Side-chain swaps in a minibinder against a Pelagibacterium phosphohydrolase

Target sequence: MNCRVNIAGGSIFDPLNPNLDMIDPSGILHHLVMLSRWGGNVRFPFNVLQHSLIVAEAIKDPSERIYGLIHDWPEALLGADIISPTKLLLHHDGADVNAHERLFMNLIYRKLSLPAPSTEIARRVHEADMRARATELRDVVANPTGIVCPAPPFNRPIKYENWALTLERGHQMLDAYLWAHSEAA

Starting binder sequence: SEETAKKAEAWKKRYAKMENELLAAYYPVQSSLLKRGAKLRKEFKEAKGDEEKAEVRKKRAELQKDFEGHKQMLIAAAKVAMAMEAEYEKIVS

In silico complex, binder last:
């Protein structure tokens, strides 16, 4: 069996022996736009890239928005948005998915010439992420039964967006948010 | 019918070819736009003084226009895909 992940655009990622040259931001964006949120428990196509853009746009400081945009990028390299119950199942059997995601995230920071976020930036990204999750629960989730998300949702409703448009917007915003970070330095 | 099945099969081949051509045509442009952005961020970091920074900002504005133009081309391609999907509905109806 091949332990390699073929990335859209032609790159190959080796999750057992990852290196910087294997990180392809355009390929990652492509994968994210094809990965469904909520394990597919959605009323219309809603993908990890659209989620990431919502999170980034909610961060007030433009120089920090890049960290919102990229926070789920390891999911592209895993080939799945692994939902919390499944992470608990895998951890019960000895697989620490979060540790792997942290390793991949560090390579992503290096590829984009970003420092790891401060504790305060990470907390603001988490807060925006929780509010995005609450908004998705209101607007997108097909079966919300028993799902609790105490963060206040955003006012603007989430509407369907064509995946190709989301992908192009993702490329544009990746450049814009990296620029905003650079400009503030 | 046999004629319907032949038309549907021909359509499927055309649609798959269109998808492959769109990926091949758009992915290098997207990658190139991101590489231009990376070069401009390096130039901005290395710029000596406000005049050089202003010049990089002008180039950045041009890049933003190119991202927008590429998005408009993708919107046009999405319209072609929708038209092909409508054609399929006529074939199978």
């Amino acid at each position: 069996m091949n332990c390699r992940v073929n990335i859209a655009g032609g790159s190959i990622f080796d999750p057992l022996n990852p290196n910087l040259d294997m990180i392809d931001p355009s390929g990652i964006l492509h994968h994210l736009v094809m990965l469904s949120r909520w394990g597919g428990n959605v009323r219309f196509p809603f993908n990890v890239l659209q989620h990431s853009l919502i999170v980034a746009e909610a961060i007030k400081d433009p120089s920090e928005r890049i960290y919102g945009l990229i926070h789920d990028w390891p999911e592209a390299l895993l080939g799945a948005d692994i939902i919390s119950p499944t992470k608990l199942l895998l951890h019960h059997d000895g697989a620490d998915v979060n540790a792997h995601e942290r390793l991949f995230m560090n390579l992503i920071y290096r590829k984009l010439s970003l420092p790891a976020p401060s504790t305060e930036i990470a907390r603001r990204v988490h807060e925006a992420d929780m509010r995005a999750r609450a908004t998705e629960l209101r607007d997108v989730v097909a079966n919300p039964t028993g799902i609790v998300c105490p963060a206040p949702p955003f006012n603007r409703p989430i509407k369907y967006e064509n995946w190709a448009l989301t992908l192009e917007r993702g490329h544009q915003m990746l450049d814009a948010y990296l620029w905003a970070h650079s400009e503030a330095a | 019918s046999e004629e319907t099945a032949k038309k549907a099969e021909a359509w499927k081949k055309r649609y798959a070819k269109m998808e492959n051509e769109l990926l091949a045509a758009y992915y290098p442009v997207q990658s190139s736009l991101l590489k231009r952005g990376a070069k401009l961020r390096k130039e901005f970091k290395e710029a000596k003084g406000d005049e050089e920074k202003a010049e990089v900002r002008k180039k950045r504005a041009e890049l933003q226009k190119d991202f927008e133009g590429h998005k408009q081309m993708l919107i046009a391609a999405a319209k072609v895909a929708m038209a092909m999907e409508a054609e399929y509905e006529k074939i199978v109806s």

The site on the phosphohydrolase was mostly helical, running from Trp163 to Glu183, with a neighbouring patch around its Asp24 and Ser26. The 93-residue binder met it with two helices. Every swap below was in the binder, and all residues numbered 160 or above belonged to the target. Each candidate was built from the baseline, the best design up to that point, and compared with it. All structures and binding effects were model predictions, not experimental findings.

The first candidate carried R41K. Arg41, on the binder's first helix, formed a salt bridge with Asp175 and lay against Leu178, Trp179 and Ser182. The predicted verdict was severely detrimental. The model could not place the variant reliably, so its contacts were unknown. Lysine kept the charge, which suggested that arginine's reach and flat, hydrogen-bonding guanidinium group mattered here.

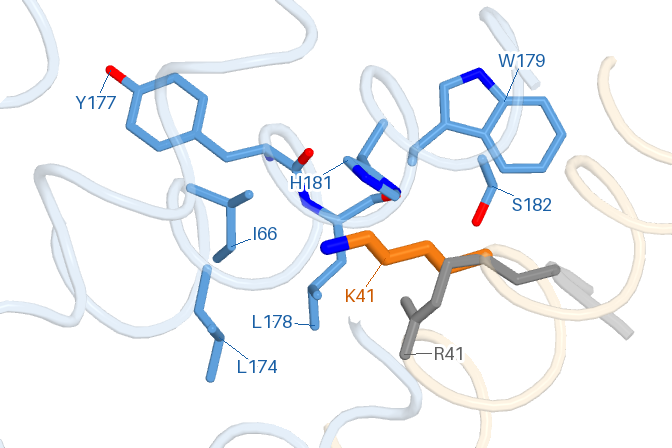
R41K, with the variant laid onto the earlier pose, showing the old side chain in gray, the new in orange and target residues including Leu178, Trp179 and Ser182 in blue. Here and below, any dashes link polar atoms that lie close in one sampled model; the text goes by what most predictions agree on, which may be fewer bonds.

The next candidate combined E19R and L74A. Glu19, on the first helix, had no lasting target contact, while Leu74, on the second, touched Ala164 and Glu168. With both swaps, the binder was predicted to hold the target far more firmly, and this became the baseline. Arg19 reached Trp163, and Ala74 kept only Glu168. The binder's Tyr15 gained a hydrogen bond to Trp163, and its Ala78 met Asn162 and Leu165. Arginine suits an aromatic face, and alanine may have let the helix settle closer, but neither swap could be credited alone.

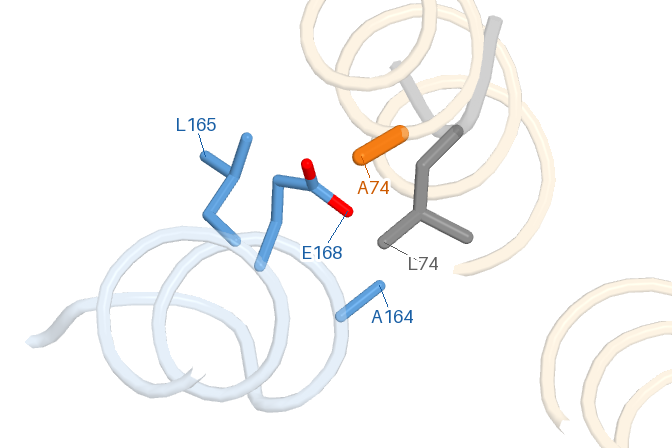
L74A beside the target's Ala164, Leu165 and Glu168.

E85T changed a glutamate on the second helix that only grazed Tyr160 and Asn162. Provided this swap was present, the modelled hold loosened greatly, and it was dropped. Thr85 made no lasting contact, and the binder's Tyr15 and Arg19 both lost Trp163, although new hydrogen bonds formed to Gln172. The short, beta-branched threonine may have unsettled this end of the interface.

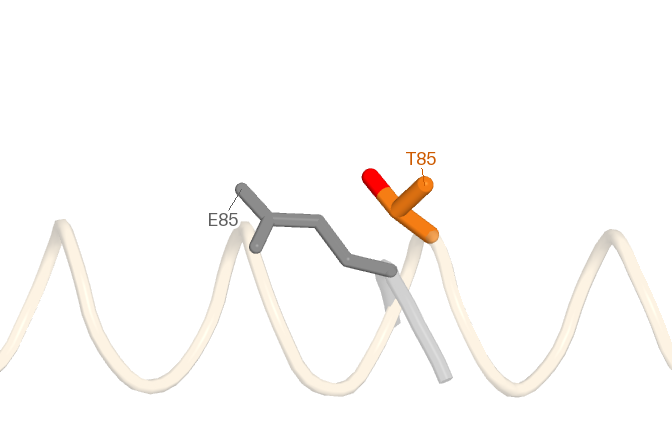
E85T, with the old binder laid onto the new pose and no target residue near enough to draw.

Q30V replaced a first-helix glutamine that hydrogen-bonded to Glu168 and rested against His171. Carrying it, the binder was expected to attach less firmly, so the baseline stood. Val30 kept His171 but could not hydrogen-bond, and the binder's Tyr26 picked up contacts with Leu167, Glu168 and His171. A long polar side chain probably suited these polar surroundings better than a short hydrophobic one.

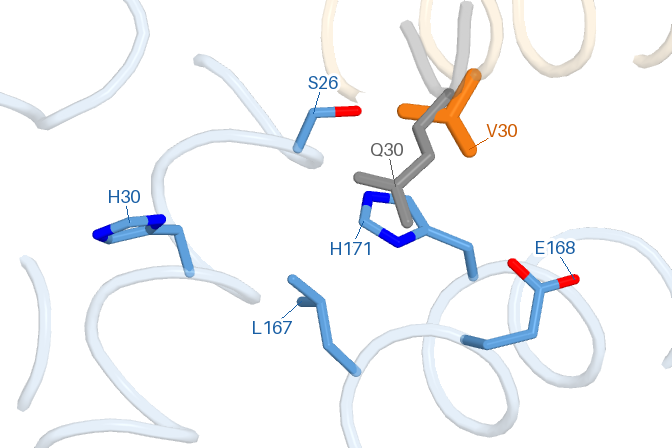
Q30V among the target's Ser26, His30, Leu167, Glu168 and His171.

S31L altered the next binder residue, a serine that just brushed the target's Ser26. Once it was introduced, the predicted interaction weakened sharply, and it was discarded. Leu31 made the same faint contact, while the binder's Ala78 lost Leu165. The contacts did not explain so large a drop, though a hydrophobic group may have been unwelcome at this polar edge.

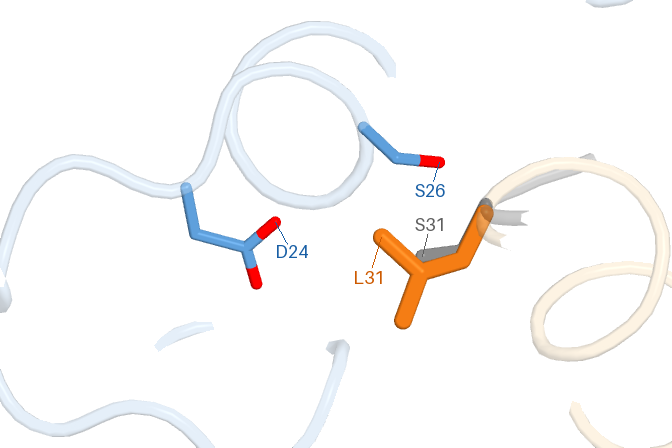
S31L near the target's Asp24 and Ser26.

K12E and A74N came together. The binder's Lys12 had no regular target partner, and its Ala74 touched Glu168. The pair was judged highly detrimental to predicted binding and was not kept. Glu12 stayed clear of the target and Asn74 still touched Glu168, but the binder's His70 lost its hold on that glutamate. Asparagine's poor fit in helices or the charge reversal could have been responsible.

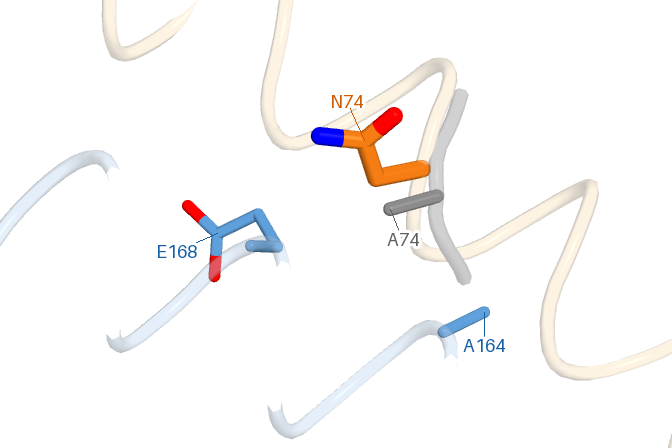
A74N beside the target's Ala164 and Glu168.

Another pair was L40T and H70R. Leu40, on the first helix, skimmed Trp179, and His70, on the second, hydrogen-bonded to Glu168. With these swaps, the binder held the target far less firmly in the model, and both were dropped. Thr40 lay against Trp179, and Arg70 touched His171 and formed salt bridges with Glu168 and Asp175. Meanwhile the binder's Arg41 lost its own bridge to Asp175. The arginines may have competed, though the effect of Thr40 could not be separated.

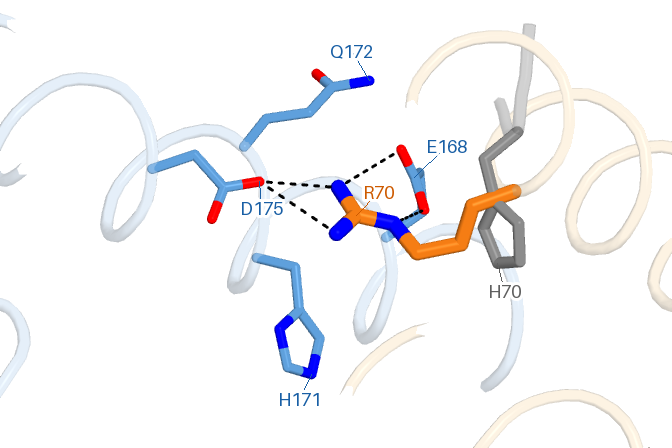
H70R with the target's Glu168, His171, Gln172 and Asp175.

G37S added a side chain where a first-helix glycine had only faint contact with Asp175. Provided the serine was present, the predicted hold tightened, and this became the baseline. Ser37 hydrogen-bonded to Asp175 and Trp179, while the binder's Leu33 met His171 and its Leu40 settled against Trp179. A small hydroxyl apparently fitted the gap, and replacing glycine may also have steadied the helix.

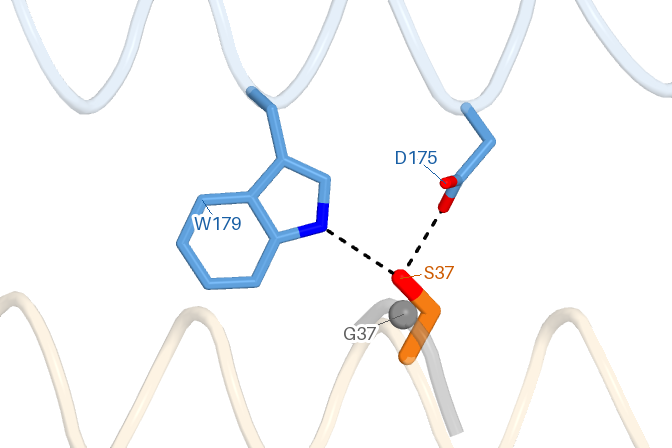
G37S facing the target's Asp175 and Trp179.

H70F removed the binder histidine that hydrogen-bonded to Glu168. Carrying it, the binder was predicted to attach with about equal firmness, so His70 stayed. Phe70 leaned on His171 instead. Either the hydrogen bond contributed little or the ring contact compensated.

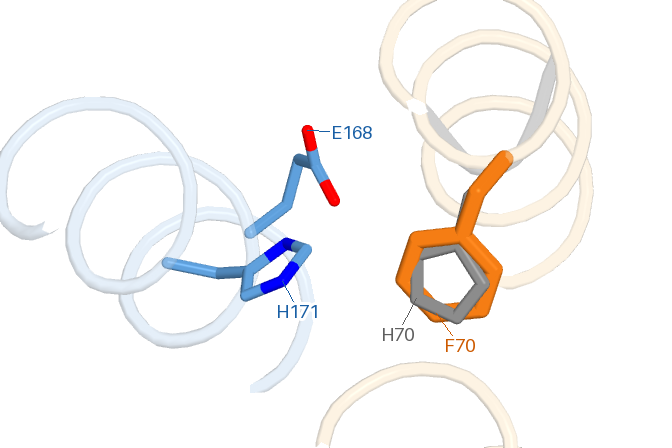
H70F near the target's Glu168 and His171.

A74M lengthened the binder alanine that touched Glu168. Once it was introduced, the computed interaction persisted essentially unaltered, and Ala74 was retained. Met74 reached Ala164 as well, as the original leucine had. The position evidently had room for a flexible side chain, so small size was not essential.

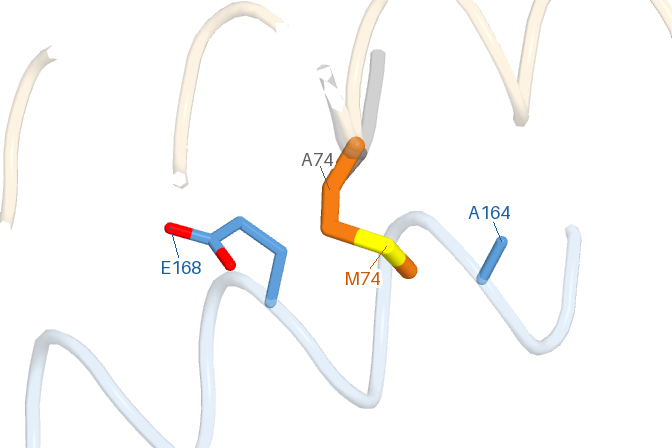
A74M beside the target's Ala164 and Glu168.

Y26L replaced a first-helix tyrosine that by now lay against Leu167 and Glu168 and hydrogen-bonded to the latter. The predicted verdict was beneficial, and this became the baseline. Leu26 only grazed the target's His30, Trp163 and Leu167, but the binder's Gln30 gained contact with Leu167 and a hydrogen bond to Glu168. Removing the ring probably made room for that neighbour.

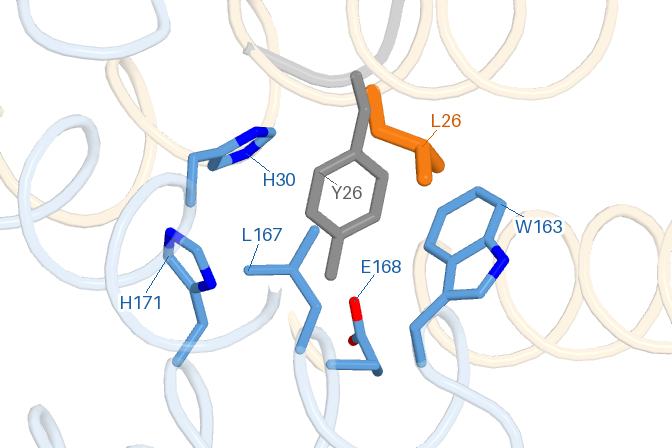
Y26L among the target's His30, Trp163, Leu167, Glu168 and His171.

S31N returned to the binder serine that brushed the target's Ser26. With it, the binder was expected to hold the target about as firmly, and the baseline stood. Asn31 hydrogen-bonded to that serine, while the binder's Gln30 lost Leu167 and Glu168. Gain and loss may have cancelled. Set beside leucine, asparagine suggested that this edge tolerated polar groups better.

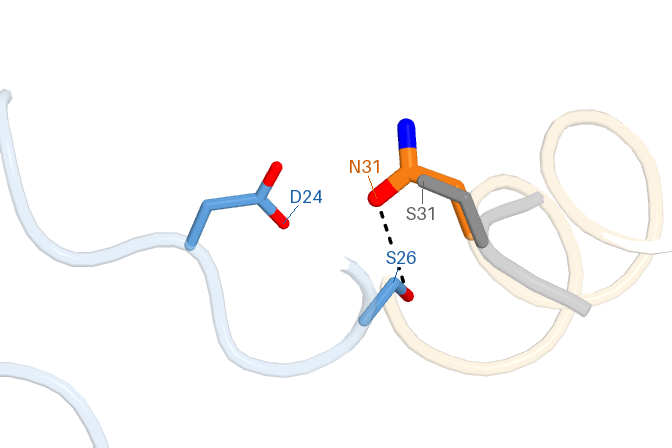
S31N near the target's Asp24 and Ser26.

R19Y exchanged the binder arginine that now rested on the target's Met34 and Trp163. Provided tyrosine was present, the modelled hold loosened, so Arg19 stayed. Tyr19 kept those partners and hydrogen-bonded to the target's His30, but the binder's Leu22 and Leu23 lost Trp163, and Leu23 also lost the target's Met34. The rigid ring seemed to displace useful hydrophobic neighbours.

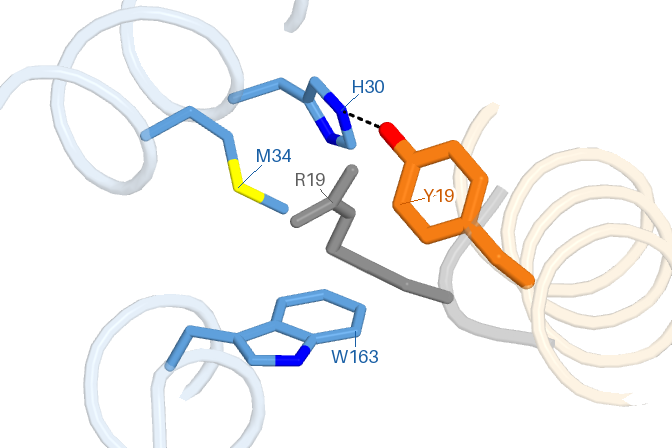
R19Y with the target's His30, Met34 and Trp163.

A81S added a hydroxyl to a second-helix alanine that touched Trp163. Carrying it, the binder was predicted to attach about as firmly as before, and it was not adopted. Ser81 hydrogen-bonded to Asn162 and Trp163. Those bonds may only have repaid the cost of taking the hydroxyl out of water.

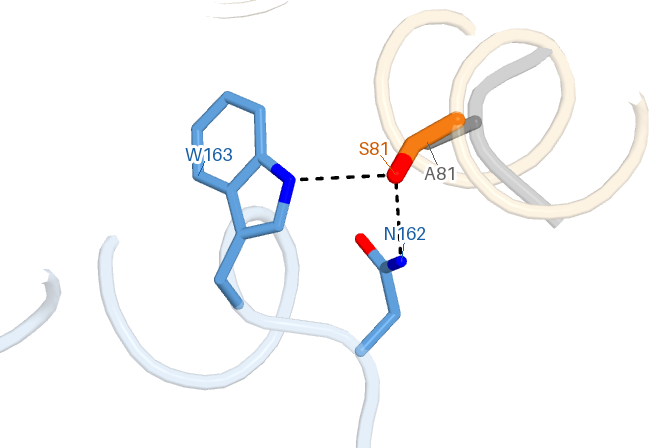
A81S beside the target's Asn162 and Trp163.

L34T shortened a first-helix leucine that touched the target's Ser26, His171 and Leu174. Once it was introduced, the predicted interaction remained much the same, and Leu34 was kept. Thr34 gave up that packing for a hydrogen bond to the target's Ser26, and the binder's Gln30 shifted toward the same serine. This partly polar spot apparently accepted either chemistry.

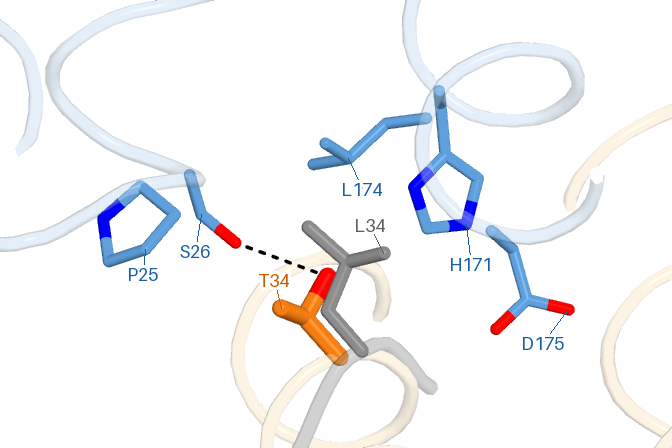
L34T among the target's Pro25, Ser26, His171, Leu174 and Asp175.

A78L enlarged a second-helix alanine lying against Asn162 and Leu165. The computed verdict was inconsequential, and the baseline stood. Leu78 touched the same residues, while the binder's Met82 lost Asn162 and its Gln30 lost the bond to Glu168. The extra bulk seemed to find no new surface.

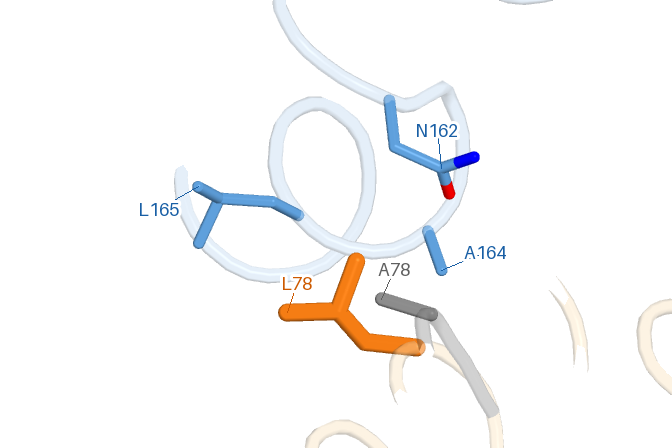
A78L near the target's Asn162, Ala164 and Leu165.

L22Q put a polar residue in place of a first-helix leucine resting on Trp163. With it, the binder held the target about as firmly in the model, and Leu22 remained. Gln22 also lay against the tryptophan, suggesting that its methylene groups could stand in for leucine.

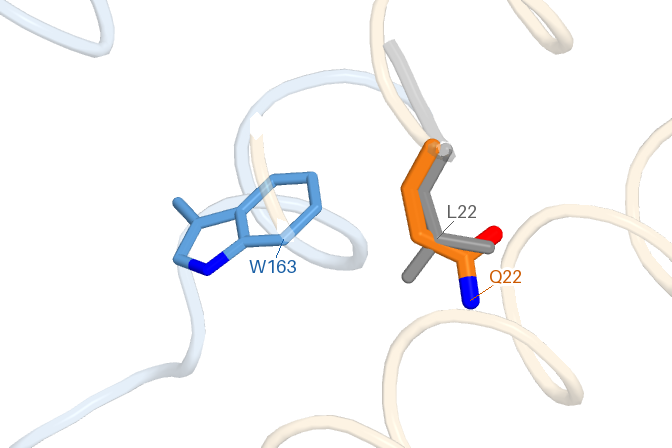
L22Q beside the target's Trp163.

R19Y then reappeared alongside Y27S. The binder's Arg19 touched the target's Met34 and Trp163, while its Tyr27, also on the first helix, covered the target's Gly9, Asp24, Ser26 and His30 and hydrogen-bonded to that aspartate. Provided both swaps were present, the predicted hold loosened greatly, and they were rejected. Tyr19 again bonded to the target's His30, and Ser27 made no lasting contact. Because R19Y alone had cost less, losing Tyr27 probably added to the damage.

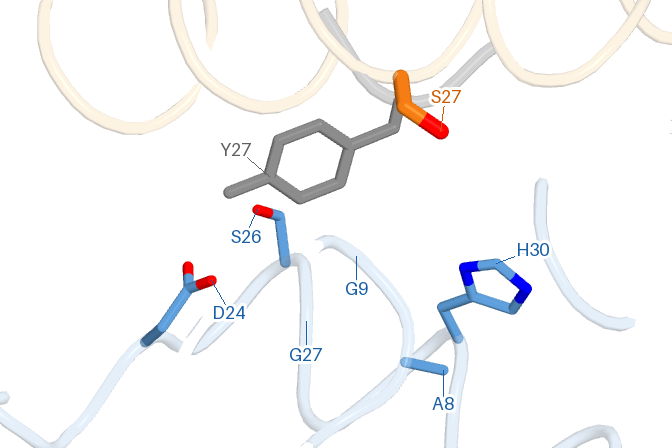
Y27S with the target's Gly9, Asp24, Ser26 and His30.

The best design was therefore the one that emerged with Y26L, carrying E19R, Y26L, G37S and L74A. It was predicted to bind far better than the start, with a confidently modelled interface.

Final binder sequence: SEETAKKAEAWKKRYAKMRNELLAALYPVQSSLLKRSAKLRKEFKEAKGDEEKAEVRKKRAELQKDFEGHKQMAIAAAKVAMAMEAEYEKIVS

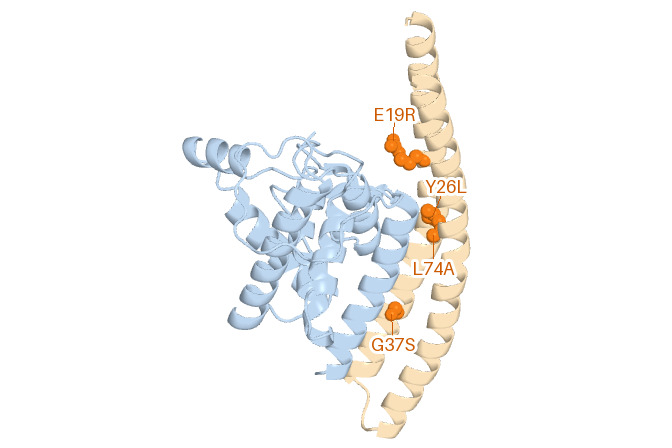
The final complex, with the target pale blue, the binder pale orange and side chains that differ from the start as orange spheres.

Taken together, the predictions favored arginine at binder position 41 and serine at 37, both engaging the target's Asp175 and Trp179. They favored tyrosine at 27 over the target's Asp24 patch, and arginine at 19 sharing Trp163 with the binder's Leu22 and Leu23. Glutamine suited position 30, with leucine rather than tyrosine at 26, although its bond to Glu168 came and went without always mattering. Glutamate suited 85, finally hydrogen-bonding to Tyr160 and Asn162.

Binder positions 22, 34, 70, 74, 78 and 81 each tolerated an alternative without predicted gain. The predictions argued against lysine at 41, threonine at 85, valine at 30, leucine at 31 and tyrosine at 19, and less certainly against serine at 27 and arginine or asparagine at 70 and 74, respectively. Above all, they favored side chains that left their neighbours' contacts intact, since a new hydrogen bond or salt bridge was often no improvement.